Side-chain swaps in a minibinder directed at cystatin-B

The target was cystatin-B from the fish group Clupeocephala, a member of a family of cysteine protease inhibitors.

Target sequence: MFYMWTESEQFGIMSMTGMSSELQDAIPEVQIICRKIRPHAEIQAGKNYYVFIAVKYKTQLVNGTNYFIKVHVGGDEYVHLRVYESLPHAGSKLELCGIQMSKTRFDPVEFF

Starting sequence of the 83-residue binder: QNAYRKYLIDEFVAFFAQFRPSRRKILRKAKSGHGGSDDEERRLERIMAAFMDSFLEDLAKEEENDDEDVEEILRFFRRLLRQ

Predicted starting complex, target first:
């Protein structure tokens, strides 16, 4: 039986609670963000990443969007990224705002 | 050099692991008659195109890949796209 609210739960949370989403499984759009941001993440981390796969994320609307992304970087190692995307009229530009290294799969994705 | 080829393959596989469920979800909605809209399908097509354009640019720029490795990767991609 199809649950009518599976997608509406995601949508409702995003639209109602201060323009923030709950934690979601990564989607292709978020993986593309990670692909674009990886060189900047490597510079900030001082490491080359040979695995850089989004697994979870959440968003926060802030005259644009902050993405908080859990990224698998190989083995049992994860990093959390904060990525800002400007509004479409401002060019939808991406900026890596922060990186938290040395995370595990169990560390929660928090706003930072 | 072999690390770079593995990286490209792993990234592609991961992207498709995310892409296939999203596409199947849209196709299920279309089959049920809810109008899993043309906009959603077009959005996924644009996402795939953007990934491929960016990925192929990186592949073409990497002097460490030989032509046979690049062609092998491209054949793998074409096979996955037909699924």
């Amino acid at each position: 039986m199809f649950y009518m609210w599976t997608e509406s739960e995601q949508f409702g949370i995003m639209s109602m609670t201060g323009m923030s989403s709950e934690l979601q499984d990564a989607i292709p759009e978020v993986q593309i963000i990670c692909r674009k941001i990886r060189p900047h993440a490597e510079i900030q981390a001082g490491k080359n990443y040979y695995v850089f796969i989004a697994v979870k994320y959440k968003t926060q609307l802030v005259n644009g969007t902050n993405y908080f992304i859990k990224v698998h970087v190989g083995g049992d190692e994860y990093v959390h990224l904060r990525v800002y995307e400007s509004l479409p009229h401002a060019g939808s530009k991406l900026e890596l705002c922060g990186i938290q290294m040395s995370k595990t799969r169990f560390d929660p994705v928090e706003f930072f | 050099q072999n690390a770079y080829r593995k990286y490209l393959i792993d990234e592609f596989v991961a992207f498709f692991a995310q892409f296939r469920p999203s596409r199947r979800k849209i196709l299920r909605k279309a089959k049920s008659g809810h109008g899993g809209s043309d906009d959603e399908e077009r959005r996924l097509e644009r996402i795939m195109a953007a990934f491929m354009d960016s990925f192929l640019e990186d592949l073409a720029k990497e002097e460490e890949n030989d032509d046979e490795d690049v062609e092998e990767i491209l054949r793998f991609f074409r096979r996955l796209l037909r699924q």

The target site comprised a helical stretch from Pro28 to Arg38, the loop residues Ala26, Ile27, Tyr50 and Val51, and the strand residues Ile53, Ala54 and His72. All structures and effects on binding were computed, and none was measured. The starting binder could not be placed reliably on the target. Each design carried several binder swaps and was compared with the incumbent, the best design up to that point.

1. The design with p.Gln18Met and p.His34Glu ranked higher and became the incumbent. A credible complex emerged, with Met18 in binder helix 1 resting against target Ala26, Ile27, Pro28 and Gln31. A flexible, nonpolar side chain plausibly suited this largely hydrophobic patch. Glu34, in a binder loop, made no lasting contact, although its contribution could not be excluded.

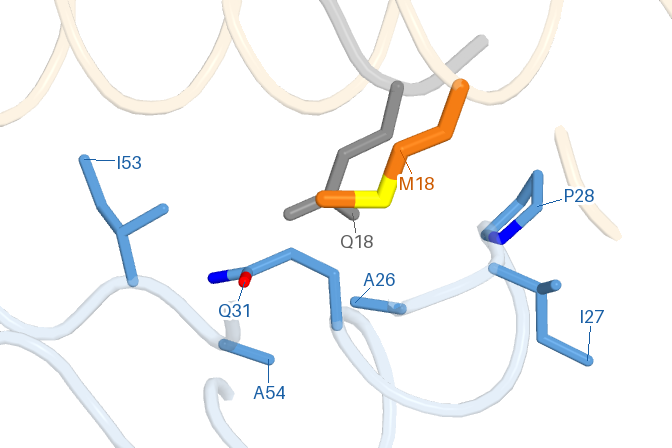
The p.Gln18Met swap, with the old side chain gray, the new one orange, and target residues including Ala26, Ile27, Pro28 and Gln31 blue. The close-ups each come from a single predicted structure, whose polar contacts are dashed; the text follows the consensus of the predictions, so the two can differ.

2. Combining p.Phe19Arg, p.Ser54Ala and p.Phe55Gln was predicted to be severely damaging. Binder Phe19 had touched target Pro28, while Ser54 and Phe55 in helix 2 had hydrogen-bonded to and packed against target Arg35, respectively. With both rings and the hydroxyl gone, no reliable binding mode remained.

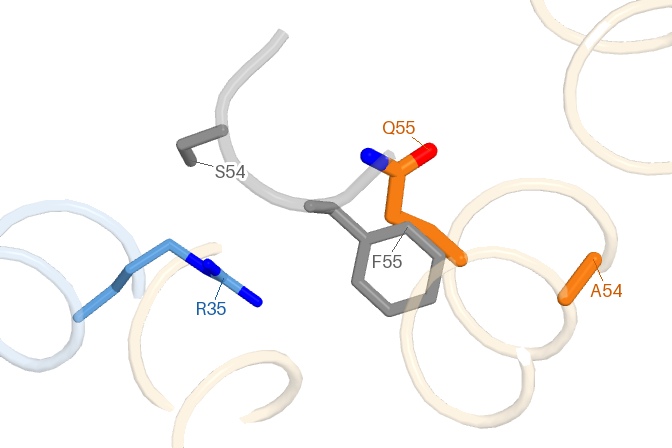
The p.Ser54Ala and p.Phe55Gln swaps near target Arg35, overlaid on the incumbent's pose.

3. The swaps p.Glu11Asp, p.Arg43Leu and p.Asp58Asn were expected to reduce affinity, and left the pose uncertain. Binder Glu11 and Asp58 had formed salt bridges with target Arg35, and Arg43 with target Glu29. Shortening one partner and neutralizing two probably weakened this charge pairing.

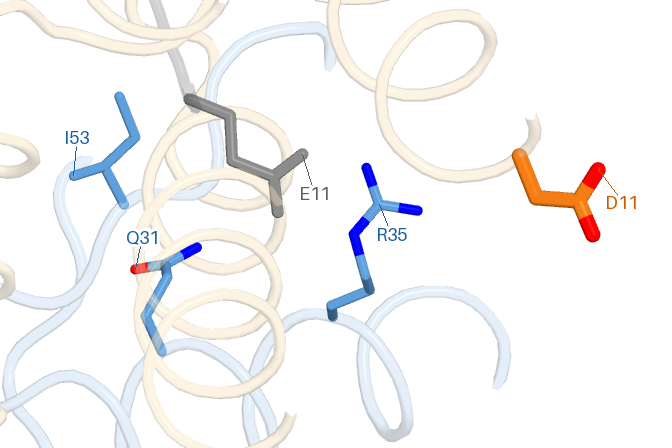
The p.Glu11Asp swap near target Gln31, Arg35 and Ile53, overlaid on the incumbent's pose.

4. A design bearing p.Tyr7Gln, p.Met18Phe and p.Phe55Ala was inferior by the score and could not be positioned with confidence. Binder Tyr7 had lain against target Arg38, Tyr50, Val51 and Phe52, and Phe55 against Arg35. A rigid ring may have fitted the Met18 patch poorly, but the three effects were inseparable.

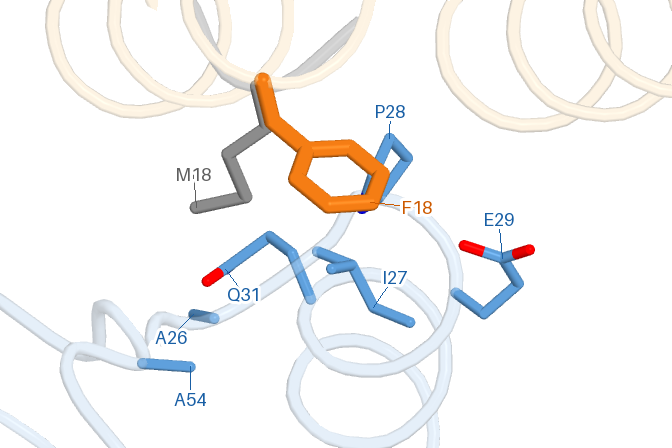
The p.Met18Phe swap near target Ala26, Ile27, Pro28 and Gln31, overlaid on the incumbent's pose.

5. The pair p.Gln1Asp and p.Glu40Ala gave a predicted gain and was carried forward. Neither the terminal position nor the helix 2 position engaged the target consistently, before or after, so the contacts offered no explanation.

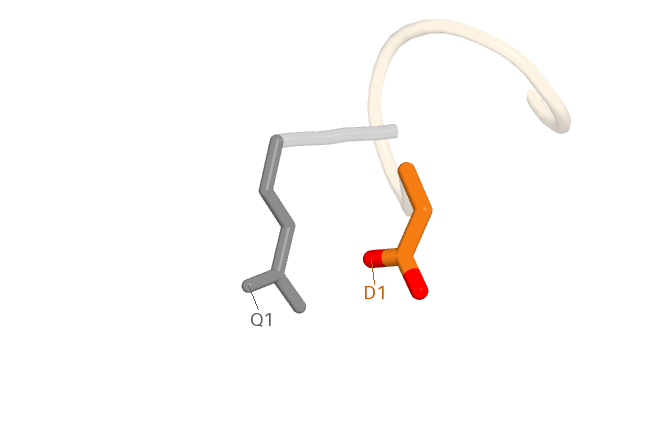
The p.Gln1Asp swap, with no target residue close enough to be drawn.

6. Together, p.Glu11Ala, p.Ile47Leu and p.Asp58Asn produced a large predicted loss. Both binder carboxylates that had paired with target Arg35 were removed, and the side chain lying on target Pro28 and Glu29 was reshaped. Leaving the arginine without these counter-charges was a plausible reason why no dependable pose was found.

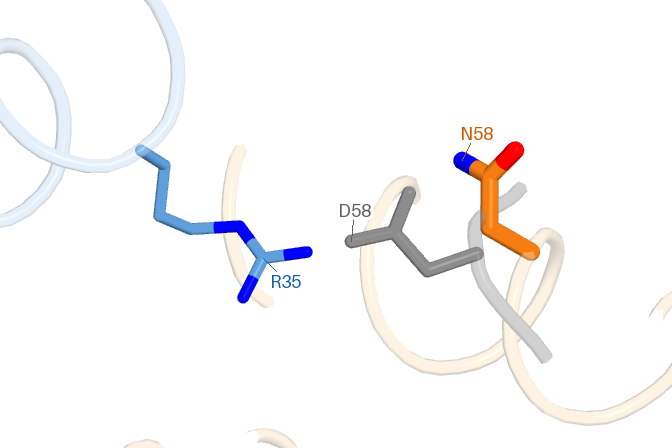
The p.Asp58Asn swap near target Arg35, overlaid on the incumbent's pose.

7. The design with p.Glu11Asp, p.Ile47Leu and p.Ser54Gln ranked far lower, again without a convincing complex. Aspartate kept the charge of binder Glu11 but perhaps lacked its reach to target Arg35 and Ile53. Ser54 had only grazed Arg35, and the larger glutamine may have crowded it.

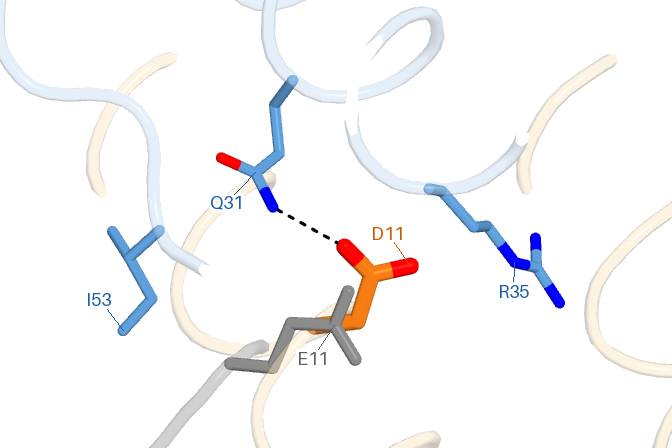
The p.Glu11Asp swap with target Gln31, Arg35 and Ile53.

8. Introducing p.Glu11Lys and p.Phe51Tyr was expected to reduce affinity sharply, and the placement became unreliable. Lysine put a positive charge where glutamate had paired with target Arg35, presumably causing repulsion. Tyrosine added a hydroxyl to a binder ring that had packed against target Ile32 and Arg35.

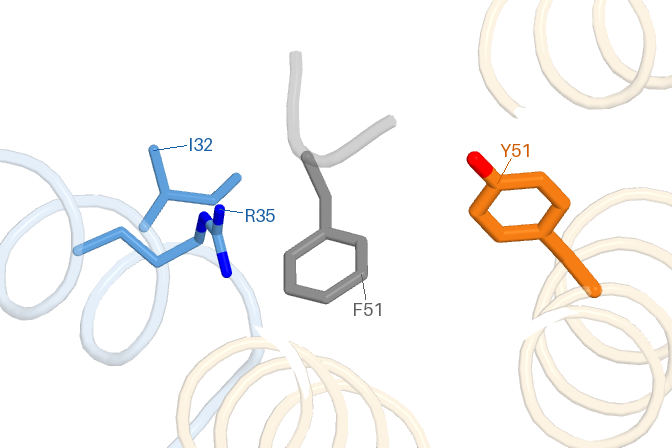
The p.Phe51Tyr swap near target Ile32 and Arg35, overlaid on the incumbent's pose.

9. The combination of p.Met18Lys, p.Ile47Asp and p.Ser54Arg was markedly inferior by the score and yielded no trustworthy pose. Charges replaced two nonpolar binder residues that had flanked target Pro28. Asp47 may also have been repelled by target Glu29, and Arg54 by target Arg35.

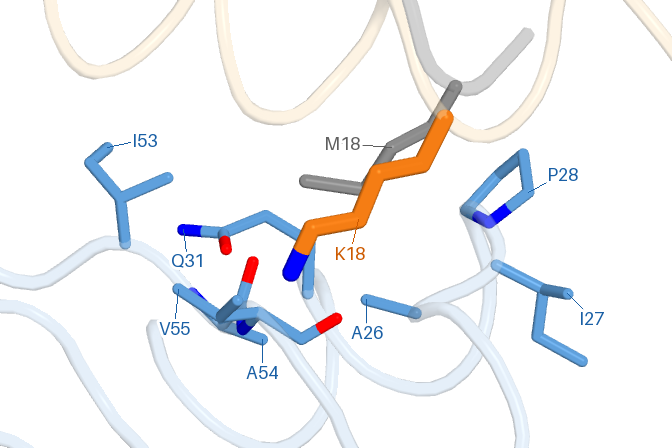
The p.Met18Lys swap near target Ala26, Ile27, Pro28 and Gln31, overlaid on the incumbent's pose.

10. The swaps p.Tyr7Ala, p.Ser32Ala and p.Ala50Glu were predicted to be advantageous and entered the incumbent. Binder Ala7 still met target Tyr50 and Val51, though the tyrosine's hydrogen bond and packing with Arg38 were lost. In helix 2, Ala50 had merely brushed target Ile32, whereas Glu50 packed against it and formed a salt bridge with Lys36, possibly outweighing that loss. Binder position 32 had no stable contact in either form.

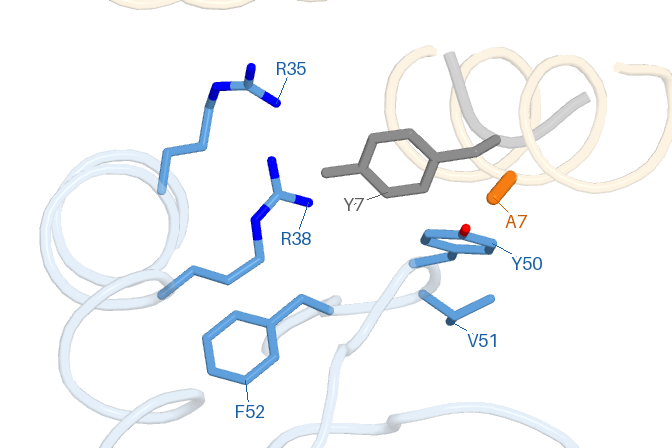
The p.Tyr7Ala swap with target Arg35, Arg38, Tyr50, Val51 and Phe52.

11. A design carrying p.Ala7Trp, p.Asp10Trp, p.Ser22Phe and p.Ser54Gln ranked much lower, with no well-defined pose. Large rings replaced small binder residues facing target Tyr50, Val51, Ile53 and Pro28, which suggested crowding. Ser54, by then hydrogen-bonded to target Arg35, was also lost.

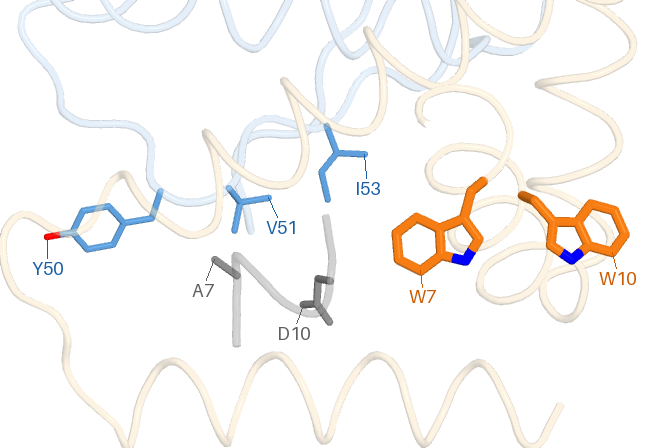
The p.Ala7Trp and p.Asp10Trp swaps near target Tyr50, Val51 and Ile53, overlaid on the incumbent's pose.

12. Although chemically conservative, p.Phe15Tyr and p.Glu50Asp caused a large predicted loss. Binder Tyr15 kept target Pro28 and Gln31 but no longer reached Ile32. The shorter Asp50 lost the salt bridge to target Lys36 and scarcely met Ile32, from which binder Phe51 also withdrew. Uncovering this hydrophobic residue probably compounded the loss of the charge pair.

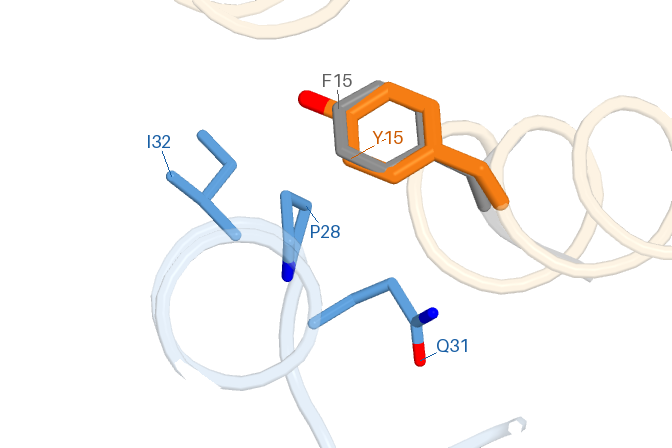
The p.Phe15Tyr swap with target Pro28, Gln31 and Ile32.

13. The set p.Asp10Glu, p.Pro21Arg and p.Arg43Lys was expected to enhance affinity and was retained. The longer Glu10 packed against target Ile53, which aspartate had only skimmed, and Arg21 gained a hydrogen bond to the backbone of target Ala26. These additions may have offset the salt bridge to target Glu29 that Lys43 failed to keep. Binder Leu44 replaced Phe19 in contact with target Pro28.

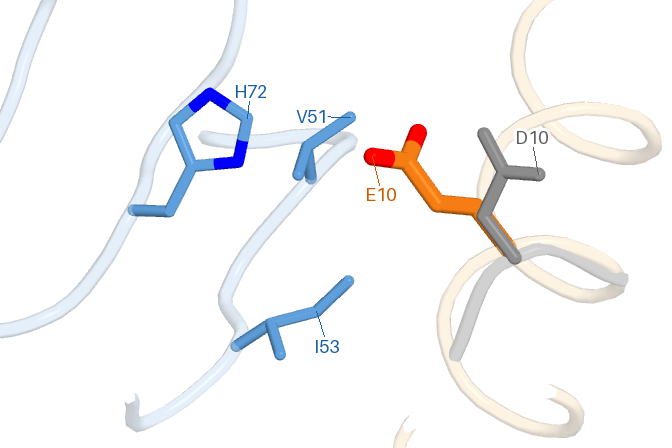
The p.Asp10Glu swap with target Val51, Ile53 and His72.

14. The design with p.Asn2Ser, p.Arg5Phe, p.Ile47Gln and p.Phe55Val was superior by the score and became the incumbent. Binder Gln47 preserved the packing on target Pro28 and Glu29 and extended it to Ile32. Positions 2 and 5 remained without regular contacts, and position 55 stayed marginal to target Arg35. Elsewhere, binder Lys43 paired with Glu29, Asp58 with Arg38, and Ser54 packed against Arg35, while Ser22 left Pro28 and Phe51 left Ile32. Helix 2 may have settled more favorably as a whole.

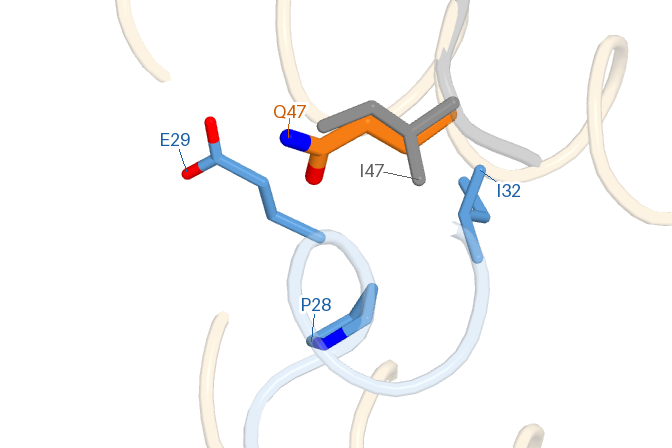
The p.Ile47Gln swap with target Pro28, Glu29 and Ile32.

15. Adding p.Phe15Tyr, p.Phe19Tyr, p.Ala49Asp and p.Phe51His was predicted to be damaging. Tyr15 again lost target Ile32, and His51 made only glancing contact with target Arg35, where phenylalanine had packed. Positions 19 and 49 stayed peripheral. Binder Glu11 gained contacts with target Arg38, Val51 and Phe52, but Ala3, Ala7 and Glu10 lost theirs with Tyr50, Val51 and Ile53, respectively, suggesting a shift of helix 1.

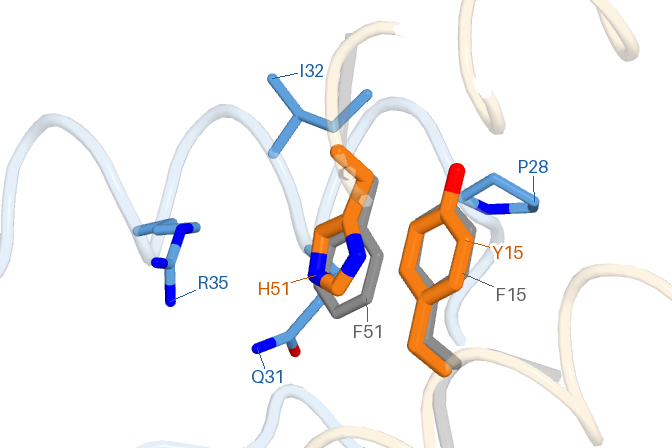
The p.Phe15Tyr and p.Phe51His swaps with target Pro28, Gln31, Ile32 and Arg35.

16. With p.Glu10Asp, p.Val55Ile and p.Asp58Leu, the design ranked lower. Asp10 hardly reached target Ile53, and uncharged Leu58 forfeited the salt bridges to target Arg35 and Arg38, while position 55 remained marginal. Binder Ala7 also lost target Val51, and Ser54 lost its packing and backbone hydrogen bond with Arg35.

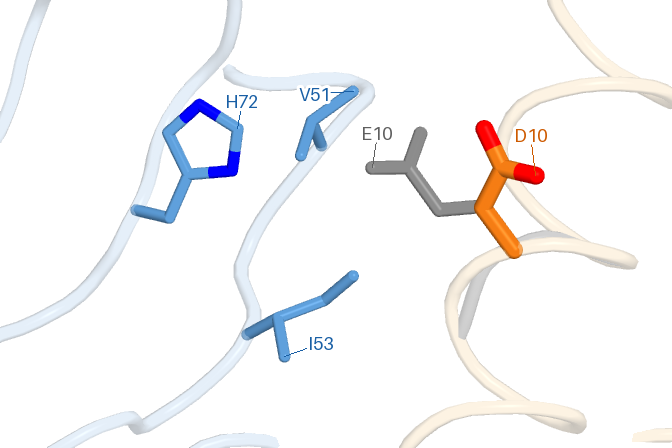
The p.Glu10Asp swap with target Val51, Ile53 and His72.

Design 14 was the best overall, ranking far above the start with a confidently predicted interface. It combined the swaps of designs 1, 5, 10, 13 and 14.

Final sequence: DSAYFKALIEEFVAFFAMFRRSRRKILRKAKAGEGGSDDAERKLERQMAEFMDSVLEDLAKEEENDDEDVEEILRFFRRLLRQ

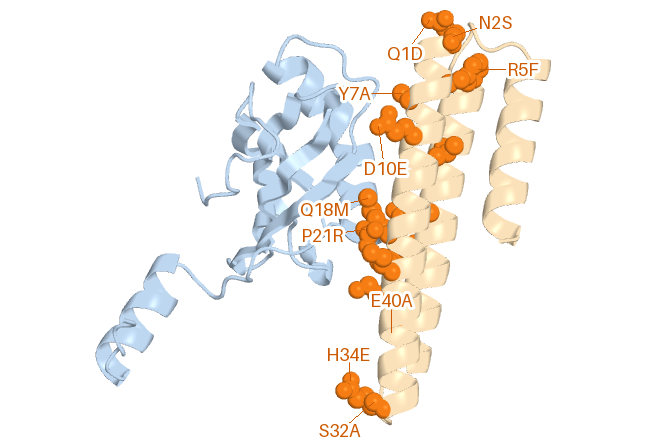
The final complex, with the target pale blue, the binder pale orange, and side chains differing from the start as orange spheres.

Because swaps came in groups, the preferences of single positions remained inferences. The predictions favored surrounding target Arg35 with binder Glu11, Asp58, Ser54 and Phe51: two carboxylates, a small hydrogen-bonding residue and a nonpolar ring. Asp58 also served target Arg38, while Glu50 complemented Lys36 and Lys43 complemented Glu29. On the target surface from Ala26 to Ile32, they favored nonpolar Phe15, Met18 and Leu44, together with neutral Gln47. Alanines at binder positions 3, 7 and 14, along with Glu10, covered target Tyr50, Val51 and Ile53.

The predictions argued against shortening the glutamates at binder positions 10, 11 and 50, removing negative charge near the target arginines, or replacing Ser54. Charges at positions 18 and 47, more polar rings at 15 and 51, and tryptophans at 7 and 10 likewise appeared only in designs that ranked lower.